Researcher: The target is Ribonuclease 3, with this sequence: MKTAIEKNLGYSFNNKDLLNRALTRKAYALEQKQRNQACEDQEVYRVLGDAVLKAILVDLLIKLGCKTRNEITNRKKNLEREEALAKIGQRLSIGPHIKLGIGEKKQQADKEPKVLAETLEALIGAIYLDAGYDRARDVIGRWFADLLKTSEIV

The starting minibinder is: GKGKDKDKEKDKDKDKDEDEDEDDEDEKEIRAVAKALQKLIEKLKKNPNYNDAQELKIEALEEVLEKAHKRLKKKKHQ

The predicted pose of the binder on its target:
């Protein structure tokens, strides 16, 4: 069964717990633990997602036609910035699905670029764990399609 | 001598109680991420058509692996 967030992502998780964890902010998880409820946060998935994203972007840029190491390195750096990831997160409407702590809700953190970018990285890590590198590359490639065309505004 | 449900954890009995760290689970999970990255790097290195693209991907993965190892060493330093 495909949830609304999975439809937005263009990916249906085999293990839904990975999805739920990727959507869970540290502040939310700490509040759950204070209520004696086990809850894992997105932090470790962000580390994995950061690495997987970097590798995937190299693949995508080479497929786009980038020829030199310097060109790939510079464009990859721009595509993985908070601003770019936040735009993707906004387009995928991930904000409403993020489990925020009480303070984060008051700050409307579901709209904050940092929170969107960090959660997108965690989602990348979760997709990688669920489906592996090649499947993650296909999914993430669709997310980046428009940005790859307009990554340079000059 | 094995014959049963014996999972020996030959290395799991390392001094969990000696550390005053507040959350060994974060450290354990960072180690798991580092292992996953190491496996991906090794898979890329075994590709018989090794080229500049493989090298760039390995460099990107090694960059994050290095950060993960430094994070683990900082926790031990505490």
């Amino acid at each position: 069964m495909k949830t609304a967030i999975e439809k937005n992502l263009g990916y249906s998780f085999n293990n839904k717990d990975l999805l739920n964890r990727a959507l869970t902010r540290k502040a939310y998880a700490l509040e759950q633990k204070q209520r004696n409820q086990a809850c894992e946060d997105q932090e470790v998935y962000r580390v994995l997602g950061d690495a997987v994203l970097k590798a995937i972007l190299v693949d995508l840029l080479i497929k786009l036609g980038c020829k030199t190491r310097n060109e790939i390195t510079n464009r990859k750096k721009n595509l993985e910035r908070e601003e770019a990831l936040a735009k993707i997160g906004q387009r995928l409407s991930i904000g409403p699905h993020i489990k925020l702590g009480i303070g984060e809700k008051k700050q409307q953190a579901d709209k904050e670029p940092k929170v969107l970018a960090e959660t997108l990285e965690a989602l990348i890590g979760a997709i990688y764990l669920d489906a592996g590198y090649d499947r993650a590359r296909d999914v993430i490639g669709r997310w980046f399609a428009d940005l790859l065309k307009t990554s340079e505004i000059v | 001598g094995k014959g049963k449900d014996k999972d020996k954890e030959k290395d799991k009995d390392k001094d969990k109680d000696e550390d005053e760290d507040e959350d060994d689970e974060d450290e354990k999970e960072i180690r798991a991420v580092a292992k996953a990255l190491q496996k991906l790097i090794e898979k890329l290195k075994k590709n018989p058509n090794y080229n500049d693209a493989q090298e760039l991907k390995i460099e990107a993965l090694e960059e994050v692996l290095e950060k993960a190892h430094k994070r683990l060493k900082k926790k031990k330093h505490q």

Modeller: All the structures and outcomes here are computed predictions, untested by experiment.

Researcher: Does p.Ala60Leu in the binder favour or disfavour predicted binding?

Modeller: It is predicted to do neither. Ala60, in the binder's second helix, rests against the target's Lys54. Leucine keeps that contact and reaches the target's Lys76, but the binder's Val64 loses touch with the target's Asp50. The extra reach brings no net gain, so the starting design remains the template.

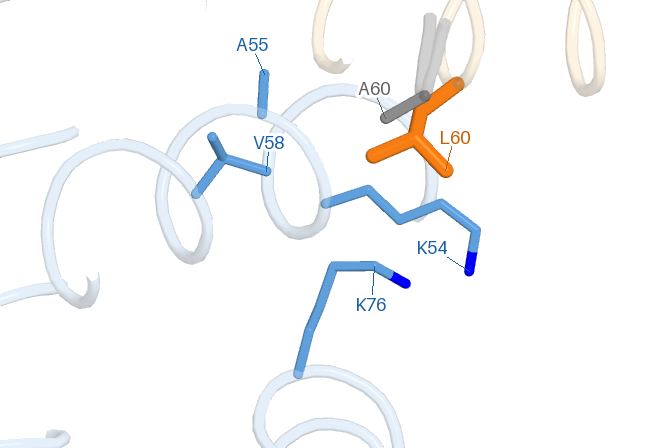
The p.Ala60Leu site with target Lys54, Ala55, Val58 and Lys76; in close-ups the old side chain is gray, the new one orange and the target's residues blue. These views use one predicted model apiece and draw its polar contacts as dashes; only those that persist from model to model count as bonds in the text.

Researcher: Is p.Ile30Met + p.Glu59Asn + p.Leu61Arg predicted to bind better than the template, worse, or the same?

Modeller: Worse, with no reliable placement of the binder. In the template, Ile30 of the first helix only grazes the target's Val44, Glu59 forms a salt bridge with its Arg69, and Leu61 covers its Ala51 and Ala55. Asparagine gives up the charge pairing, and arginine brings a charge to a nonpolar patch. Either could hurt, but their effects cannot be separated here.

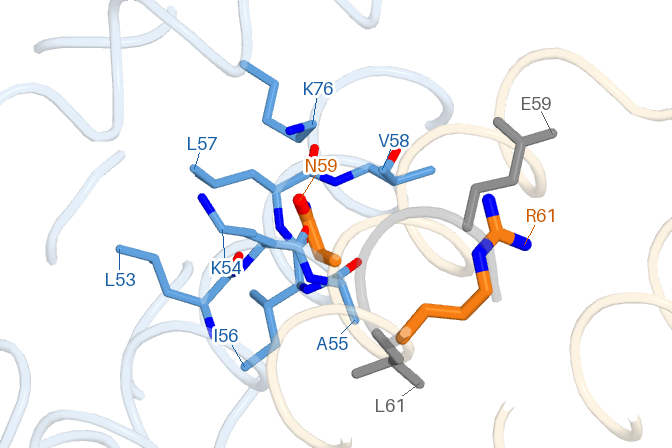
The p.Leu61Arg and p.Glu59Asn substitutions laid onto the template's pose, with target Leu53 through Val58 and Lys76.

Researcher: Hypothetically, would p.Leu37Tyr + p.Glu63Gln + p.Val64Asn make the binder worse or better?

Modeller: Worse, by prediction, and the pose is uncertain. The binder's Leu37 normally lies against the target's Leu48 and Ala51, Val64 meets its Asp50, Ala51 and Lys54, and Glu63 just brushes that lysine. A bulky ring and a polar amide may both be poor replacements for aliphatic side chains around the target's Ala51, though no single substitution can be blamed.

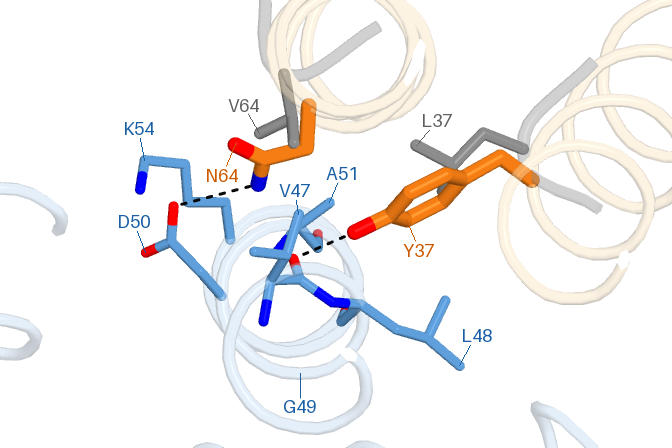
The p.Leu37Tyr and p.Val64Asn sites with target Val47, Leu48, Gly49, Asp50, Ala51 and Lys54.

Researcher: Could p.Leu40Met + p.Leu56Asp + p.Ala60Gln boost predicted binding?

Modeller: No, it is expected to reduce binding, and no convincing complex emerges. In the template, Leu40 touches the target's Tyr133, Ala60 its Lys54, and Leu56 nestles among its Val58, Arg69 and Ile72. Aspartate at 56 is a plausible culprit, since burying a charge beside valine and isoleucine is costly, but it is not isolated from the other substitutions.

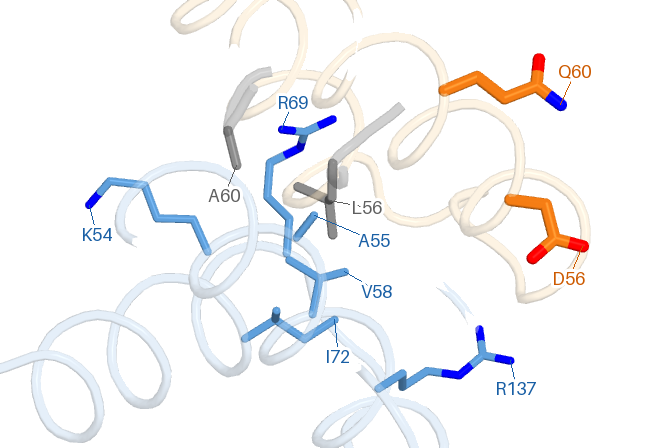
The p.Leu56Asp and p.Ala60Gln substitutions laid onto the template's pose, with target Lys54, Ala55, Val58, Arg69, Ile72 and Arg137.

Researcher: Classify p.Glu55Lys as affinity-enhancing, affinity-reducing or neutral in the predictions.

Modeller: Predicted to be affinity-reducing. The binder's Glu55, in the second helix, forms a salt bridge with the target's Arg69, and with lysine there the binder has no dependable pose. Reversing the charge presumably turns attraction into repulsion. This substitution comes alone, so it is good evidence that the acid matters.

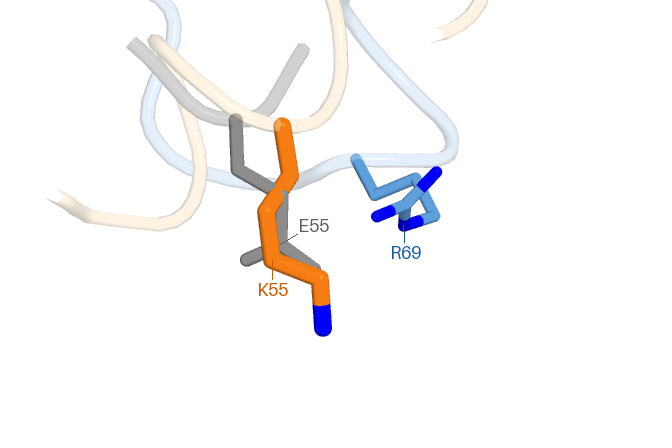
The p.Glu55Lys site with target Arg69.

Researcher: Is predicted binding impaired by p.Glu29Trp + p.Leu37Ile + p.Ala60Tyr?

Modeller: No, it is predicted to be preserved, and the template stays. The binder's Glu29 touches the target's Val44 and pairs with its Arg21, but sits near its like-charged Glu40. Tryptophan lies against all of these, removing both attraction and repulsion. Ile37 keeps the target's Ala51 but loses Leu48. Tyr60 extends from the target's Lys54 to Val58 and Lys76 and hydrogen-bonds to Thr73, while the binder's Val64 again leaves the target's Asp50. Gains and losses may simply cancel.

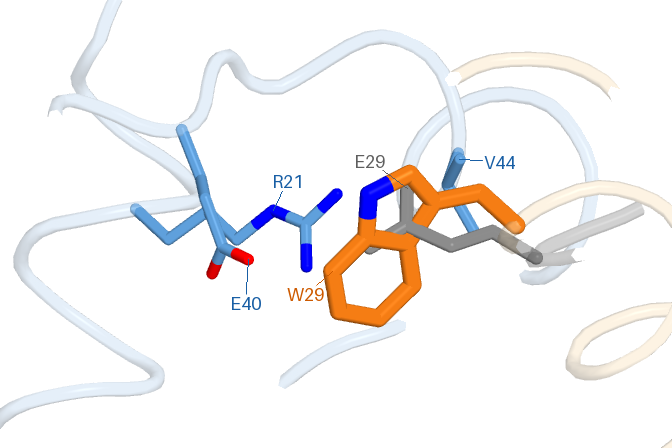
The p.Glu29Trp site with target Arg21, Glu40 and Val44.

Researcher: Does p.Val64Phe favour or disfavour binding in the predictions?

Modeller: It disfavours predicted binding, leaving the binder's position unresolved. Val64 sits against the helical stretch of the target carrying Asp50, Ala51 and Lys54. Phenylalanine is also hydrophobic but much larger, so the likely problem is fit.

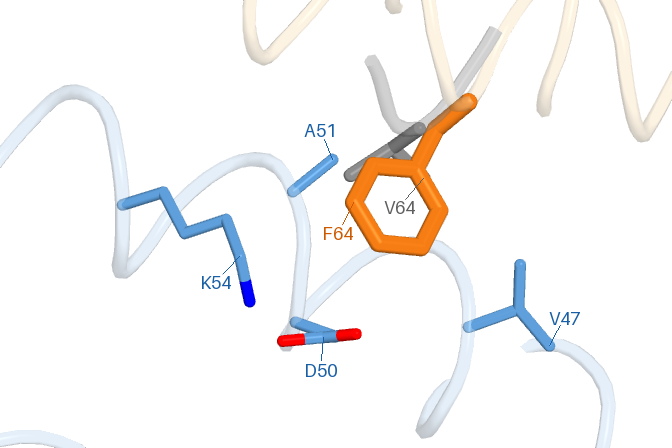
The p.Val64Phe site with target Val47, Asp50, Ala51 and Lys54.

Researcher: Is p.Val64Ile expected to be better, worse, or the same as the template?

Modeller: Worse in the prediction, again without a trustworthy pose. Isoleucine keeps valine's branching and adds only one carbon. That even this is unwelcome suggests little spare room beside the target's Ala51, although no specific clash can be identified.

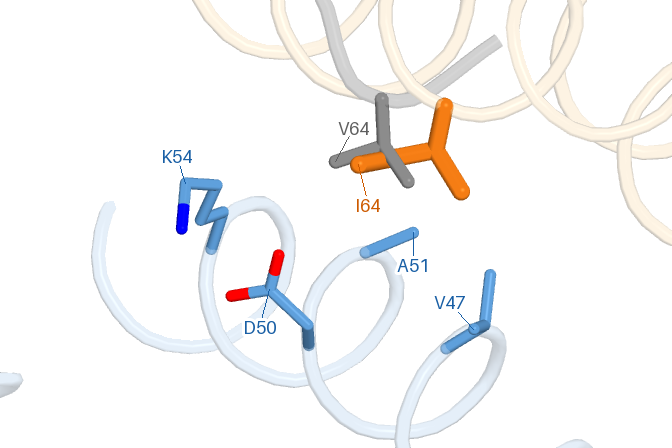
The p.Val64Ile site with target Val47, Asp50, Ala51 and Lys54.

Researcher: Would p.Glu25His + p.Ile30Leu + p.Ala36His make the modelled binding worse or better?

Modeller: Far better, as modelled, and this variant becomes the template. All the substitutions lie in the first helix. Ala36 hardly reaches the target's Tyr128, whereas histidine rests against it and forms a hydrogen bond. Leu30 makes a firm contact with the target's Val47, where isoleucine only skimmed Val44. His25 brushes the target's Glu40, replacing a glutamate that had no steady partner.

There are costs: the binder's Leu40 and Leu61 lose the target's Tyr133 and Ala55 respectively, and the binder's Lys67 approaches the like-charged target Lys54. A better-seated first helix probably outweighs them, but the credit belongs to the set.

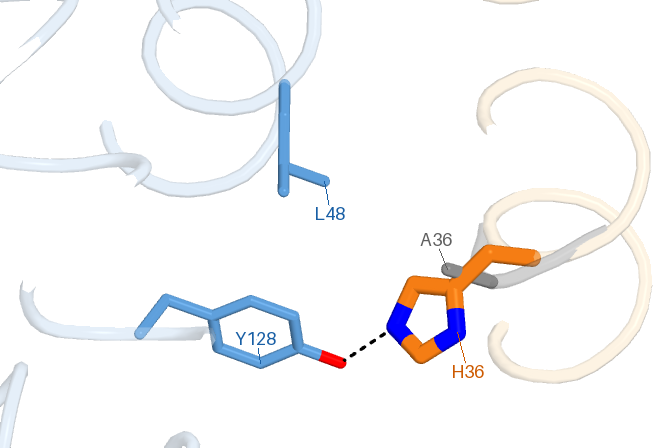
The p.Ala36His site with target Leu48 and Tyr128.

Researcher: On this template, could p.Val64Phe boost predicted binding?

Modeller: No, it is predicted to reduce binding sharply. This time there is a pose to read: the ring keeps the target's Asp50 and Ala51 and gains Val47, but loses Lys54. The binder's Leu40, Ala53 and Leu61 recover contacts, yet Leu30 leaves the target's Val47 and His36 loses its hydrogen bond to the target's Tyr128. The bulk seems to unsettle the first helix.

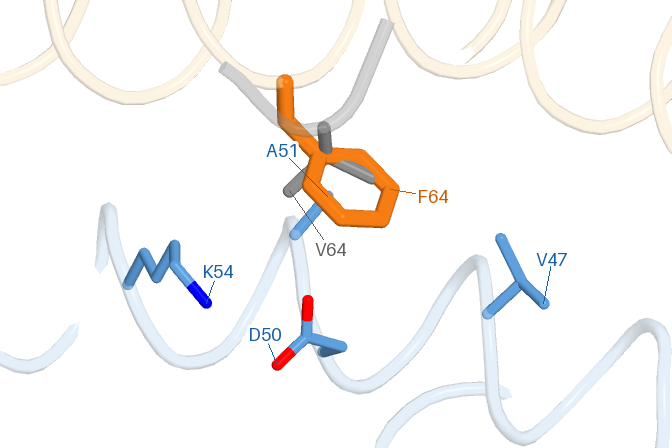
The p.Val64Phe site with target Val47, Asp50, Ala51 and Lys54.

Researcher: How would you classify p.Leu37Phe for predicted affinity?

Modeller: Strongly affinity-reducing in the prediction, with no credible docking. Leu37 now rests on the target's Ala51, and an aromatic ring probably cannot fit so close to that helix. This agrees with the earlier variants, where tyrosine was part of a poorer set and isoleucine part of a neutral one.

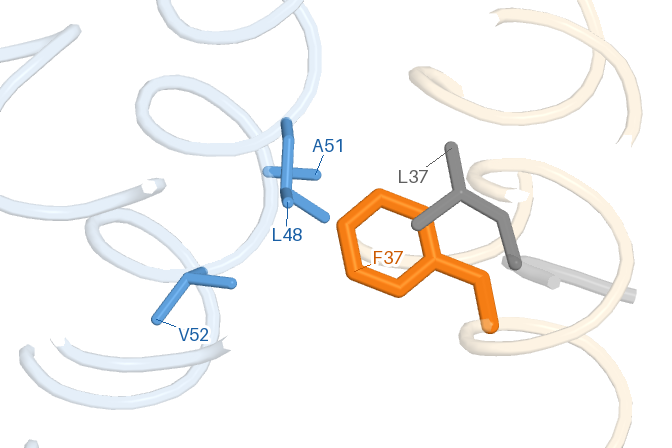
The p.Leu37Phe site with target Leu48, Ala51 and Val52.

Researcher: Is modelled binding impaired by p.Asp52Phe?

Modeller: Not at all; it is predicted to be enhanced, and the variant becomes the template. Asp52, in the second helix, has no lasting target contact. Phenylalanine settles against the target's Thr68, Arg69 and Ile72, where a loop meets a helix. The ring likely helps by covering unused surface, including the nonpolar part of the arginine side chain, with no existing contact to displace.

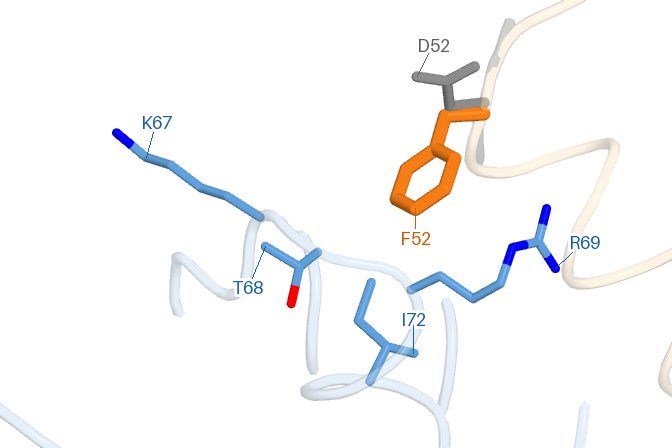
The p.Asp52Phe site with target Lys67, Thr68, Arg69 and Ile72.

Researcher: Does p.Val33Ala favour or disfavour computed binding?

Modeller: It disfavours computed binding. Val33, in the first helix, presses against the target's Leu48, while alanine scarcely reaches Leu48 or Val44. The binder's His36, Leu37 and Leu40 pick up contacts, but its histidines lose their hydrogen bonds to the target's Glu40 and Tyr128, and Val64 loses the target's Asp50. Valine's bulk seems to hold the helix in place.

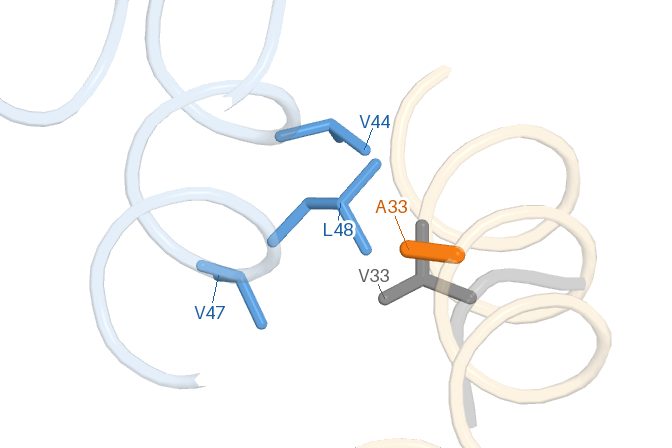
The p.Val33Ala site with target Val44, Leu48 and Val47.

Researcher: Is p.Asp23Arg + p.Glu29Val + p.Ala32Ile predicted to be better, worse, or the same?

Modeller: Better, by prediction, so it is carried forward as the template. Val29 gives up glutamate's salt bridge with the target's Arg21, escapes the repulsion from its Glu40, and lies against its Glu43, Val44 and Val47. Ile32 reaches the target's Val44, where alanine made no steady contact. Position 23 has no steady partner before or after.

The pose also shifts. The binder's Glu22 switches its salt bridge from the target's Lys33 to Lys26, while His25 leans on that Lys26 and moves its hydrogen bond from the target's Glu40 to Asp41. Fuller nonpolar cover of the target's Val44 is a reasonable explanation, but the contributions are entangled.

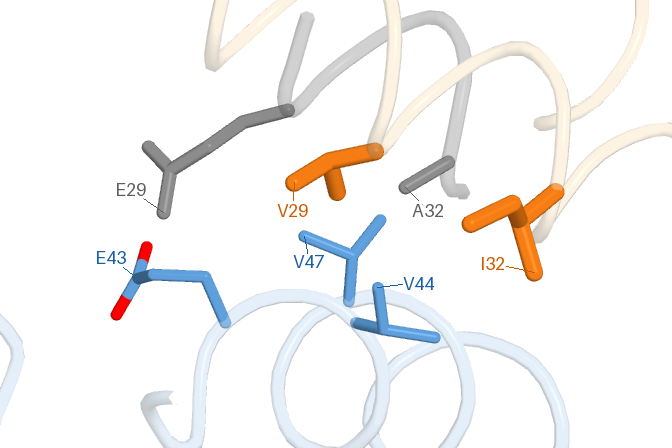
The p.Glu29Val and p.Ala32Ile sites, with the old binder laid onto the new pose, beside target Glu43, Val44 and Val47.

Researcher: Hypothetically, would p.Leu56Tyr make predicted binding worse or better?

Modeller: Far worse, as predicted. Tyrosine keeps leucine's contacts with the target's Val58, Arg69 and Ile72, adds Thr73 and Lys76, and hydrogen-bonds to that threonine. Those contacts do not explain the drop. Leucine's shape may simply suit the site better, and touching more of the target is no guarantee of improvement.

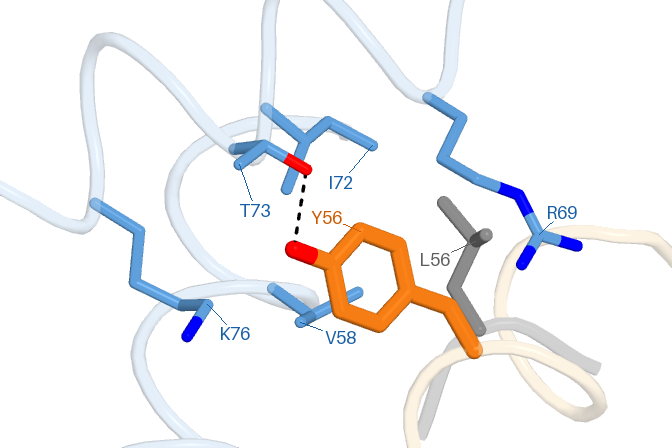
The p.Leu56Tyr site with target Val58, Arg69, Ile72, Thr73 and Lys76.

Researcher: Could p.His36Met boost the expected binding?

Modeller: No, binding is expected to stay level, so histidine stays. In the current pose, His36 lies against the target's Leu48 and Leu129, and methionine does the same, though the binder's Leu40 loses the target's Tyr133. Filling this space now appears to matter more than histidine's ability to hydrogen-bond.

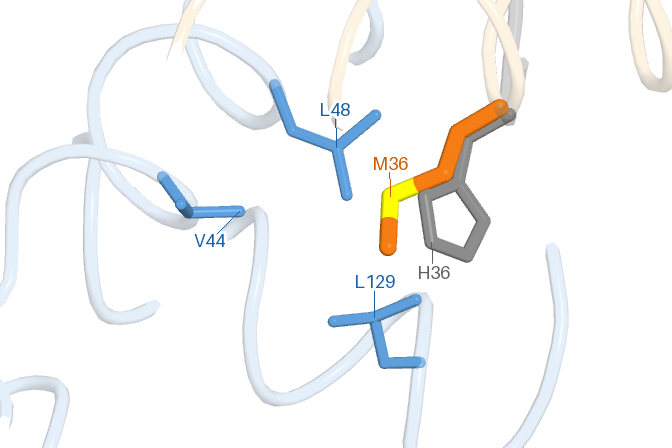
The p.His36Met site with target Val44, Leu48 and Leu129.

Researcher: Classify the predicted effect of p.Glu22Ala on affinity.

Modeller: Neutral in the prediction, and the template is unchanged. The binder's Glu22 forms a salt bridge with the target's Lys26, which alanine only grazes. An ion pair at the edge of an interface competes with water and often contributes little, which may be the case here.

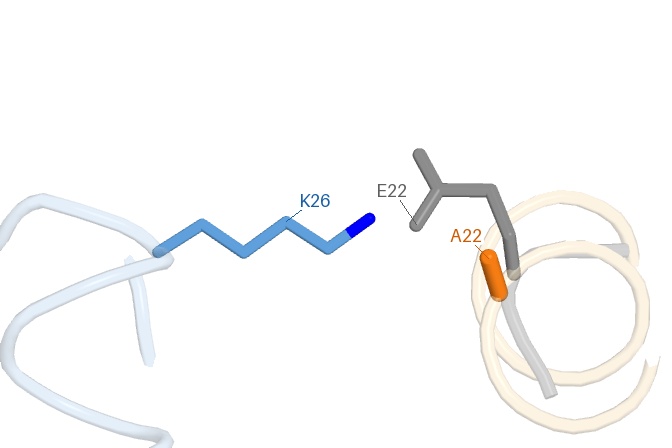
The p.Glu22Ala site with target Lys26.

Researcher: Is predicted binding impaired by p.Ala60Thr?

Modeller: No, it is predicted to improve, and this variant becomes the template. Ala60 by now makes only glancing contact with the target's Lys54. Threonine closes that gap, and the binder's Phe52 gains the target's Ile62. A modest increase in size seems to suit this pose. Leucine brought no gain here, but that was on the starting design, so the comparison is indirect.

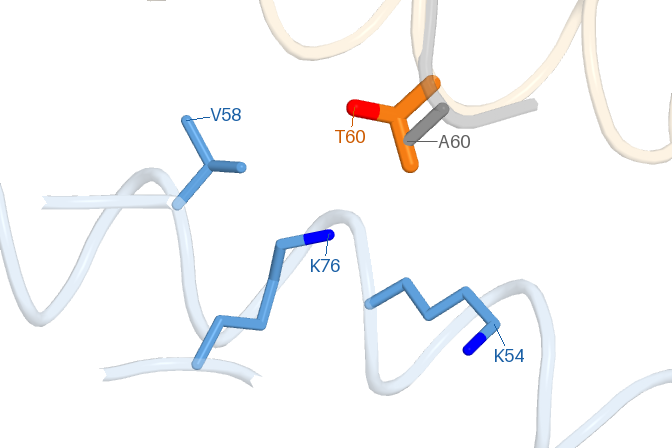
The p.Ala60Thr site with target Lys54, Val58 and Lys76.

Researcher: Which design is best overall?

Modeller: That last variant, which is predicted to bind far better than the starting design and has a confidently modelled interface. It carries p.Asp23Arg + p.Glu25His + p.Glu29Val + p.Ile30Leu + p.Ala32Ile + p.Ala36His + p.Asp52Phe + p.Ala60Thr.

Its sequence is: GKGKDKDKEKDKDKDKDEDEDERDHDEKVLRIVAKHLQKLIEKLKKNPNYNFAQELKIETLEEVLEKAHKRLKKKKHQ

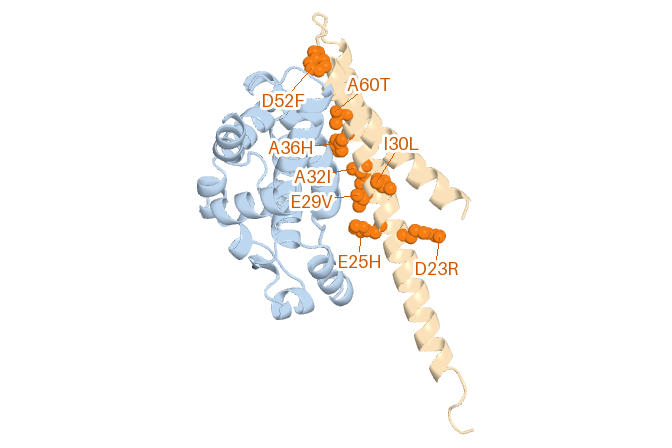
The whole final complex, with the target pale blue, the binder pale orange and side chains that differ from the start as orange spheres.

Researcher: What does this target want from a binder?

Modeller: The predictions favour two helices with closely fitted, largely nonpolar faces. On the first, branched aliphatic residues at 29, 32, 33 and 37 cover the target's Val44, Val47, Leu48 and Ala51. Histidine or methionine at 36 meets its Leu48 and Leu129, and Leu40 meets its Tyr128 and Tyr133. His25 hydrogen-bonds to the target's Asp41, while the nearby salt bridge from the binder's Glu22 appears dispensable.

On the second helix, they favour phenylalanine at 52 and leucine at 56 around the target's Arg69 and Ile72, threonine at 60 against its Lys54, and Leu61 and Val64 over its Ala51. The binder's Glu55 and Glu59 pair with the target's Arg69, with the clearer evidence for Glu55, and the binder's Lys57 pairs with the target's Asp59.

They argue against aromatic rings at 37, 56 or 64, even slight enlargement of Val64, shrinking Val33 and a positive charge at 55. Charges at 56 or 61 also look risky, though they appear only alongside other substitutions. Added bulk is favoured mainly where the binder leaves target surface uncovered, and disfavoured where a side chain already fits closely.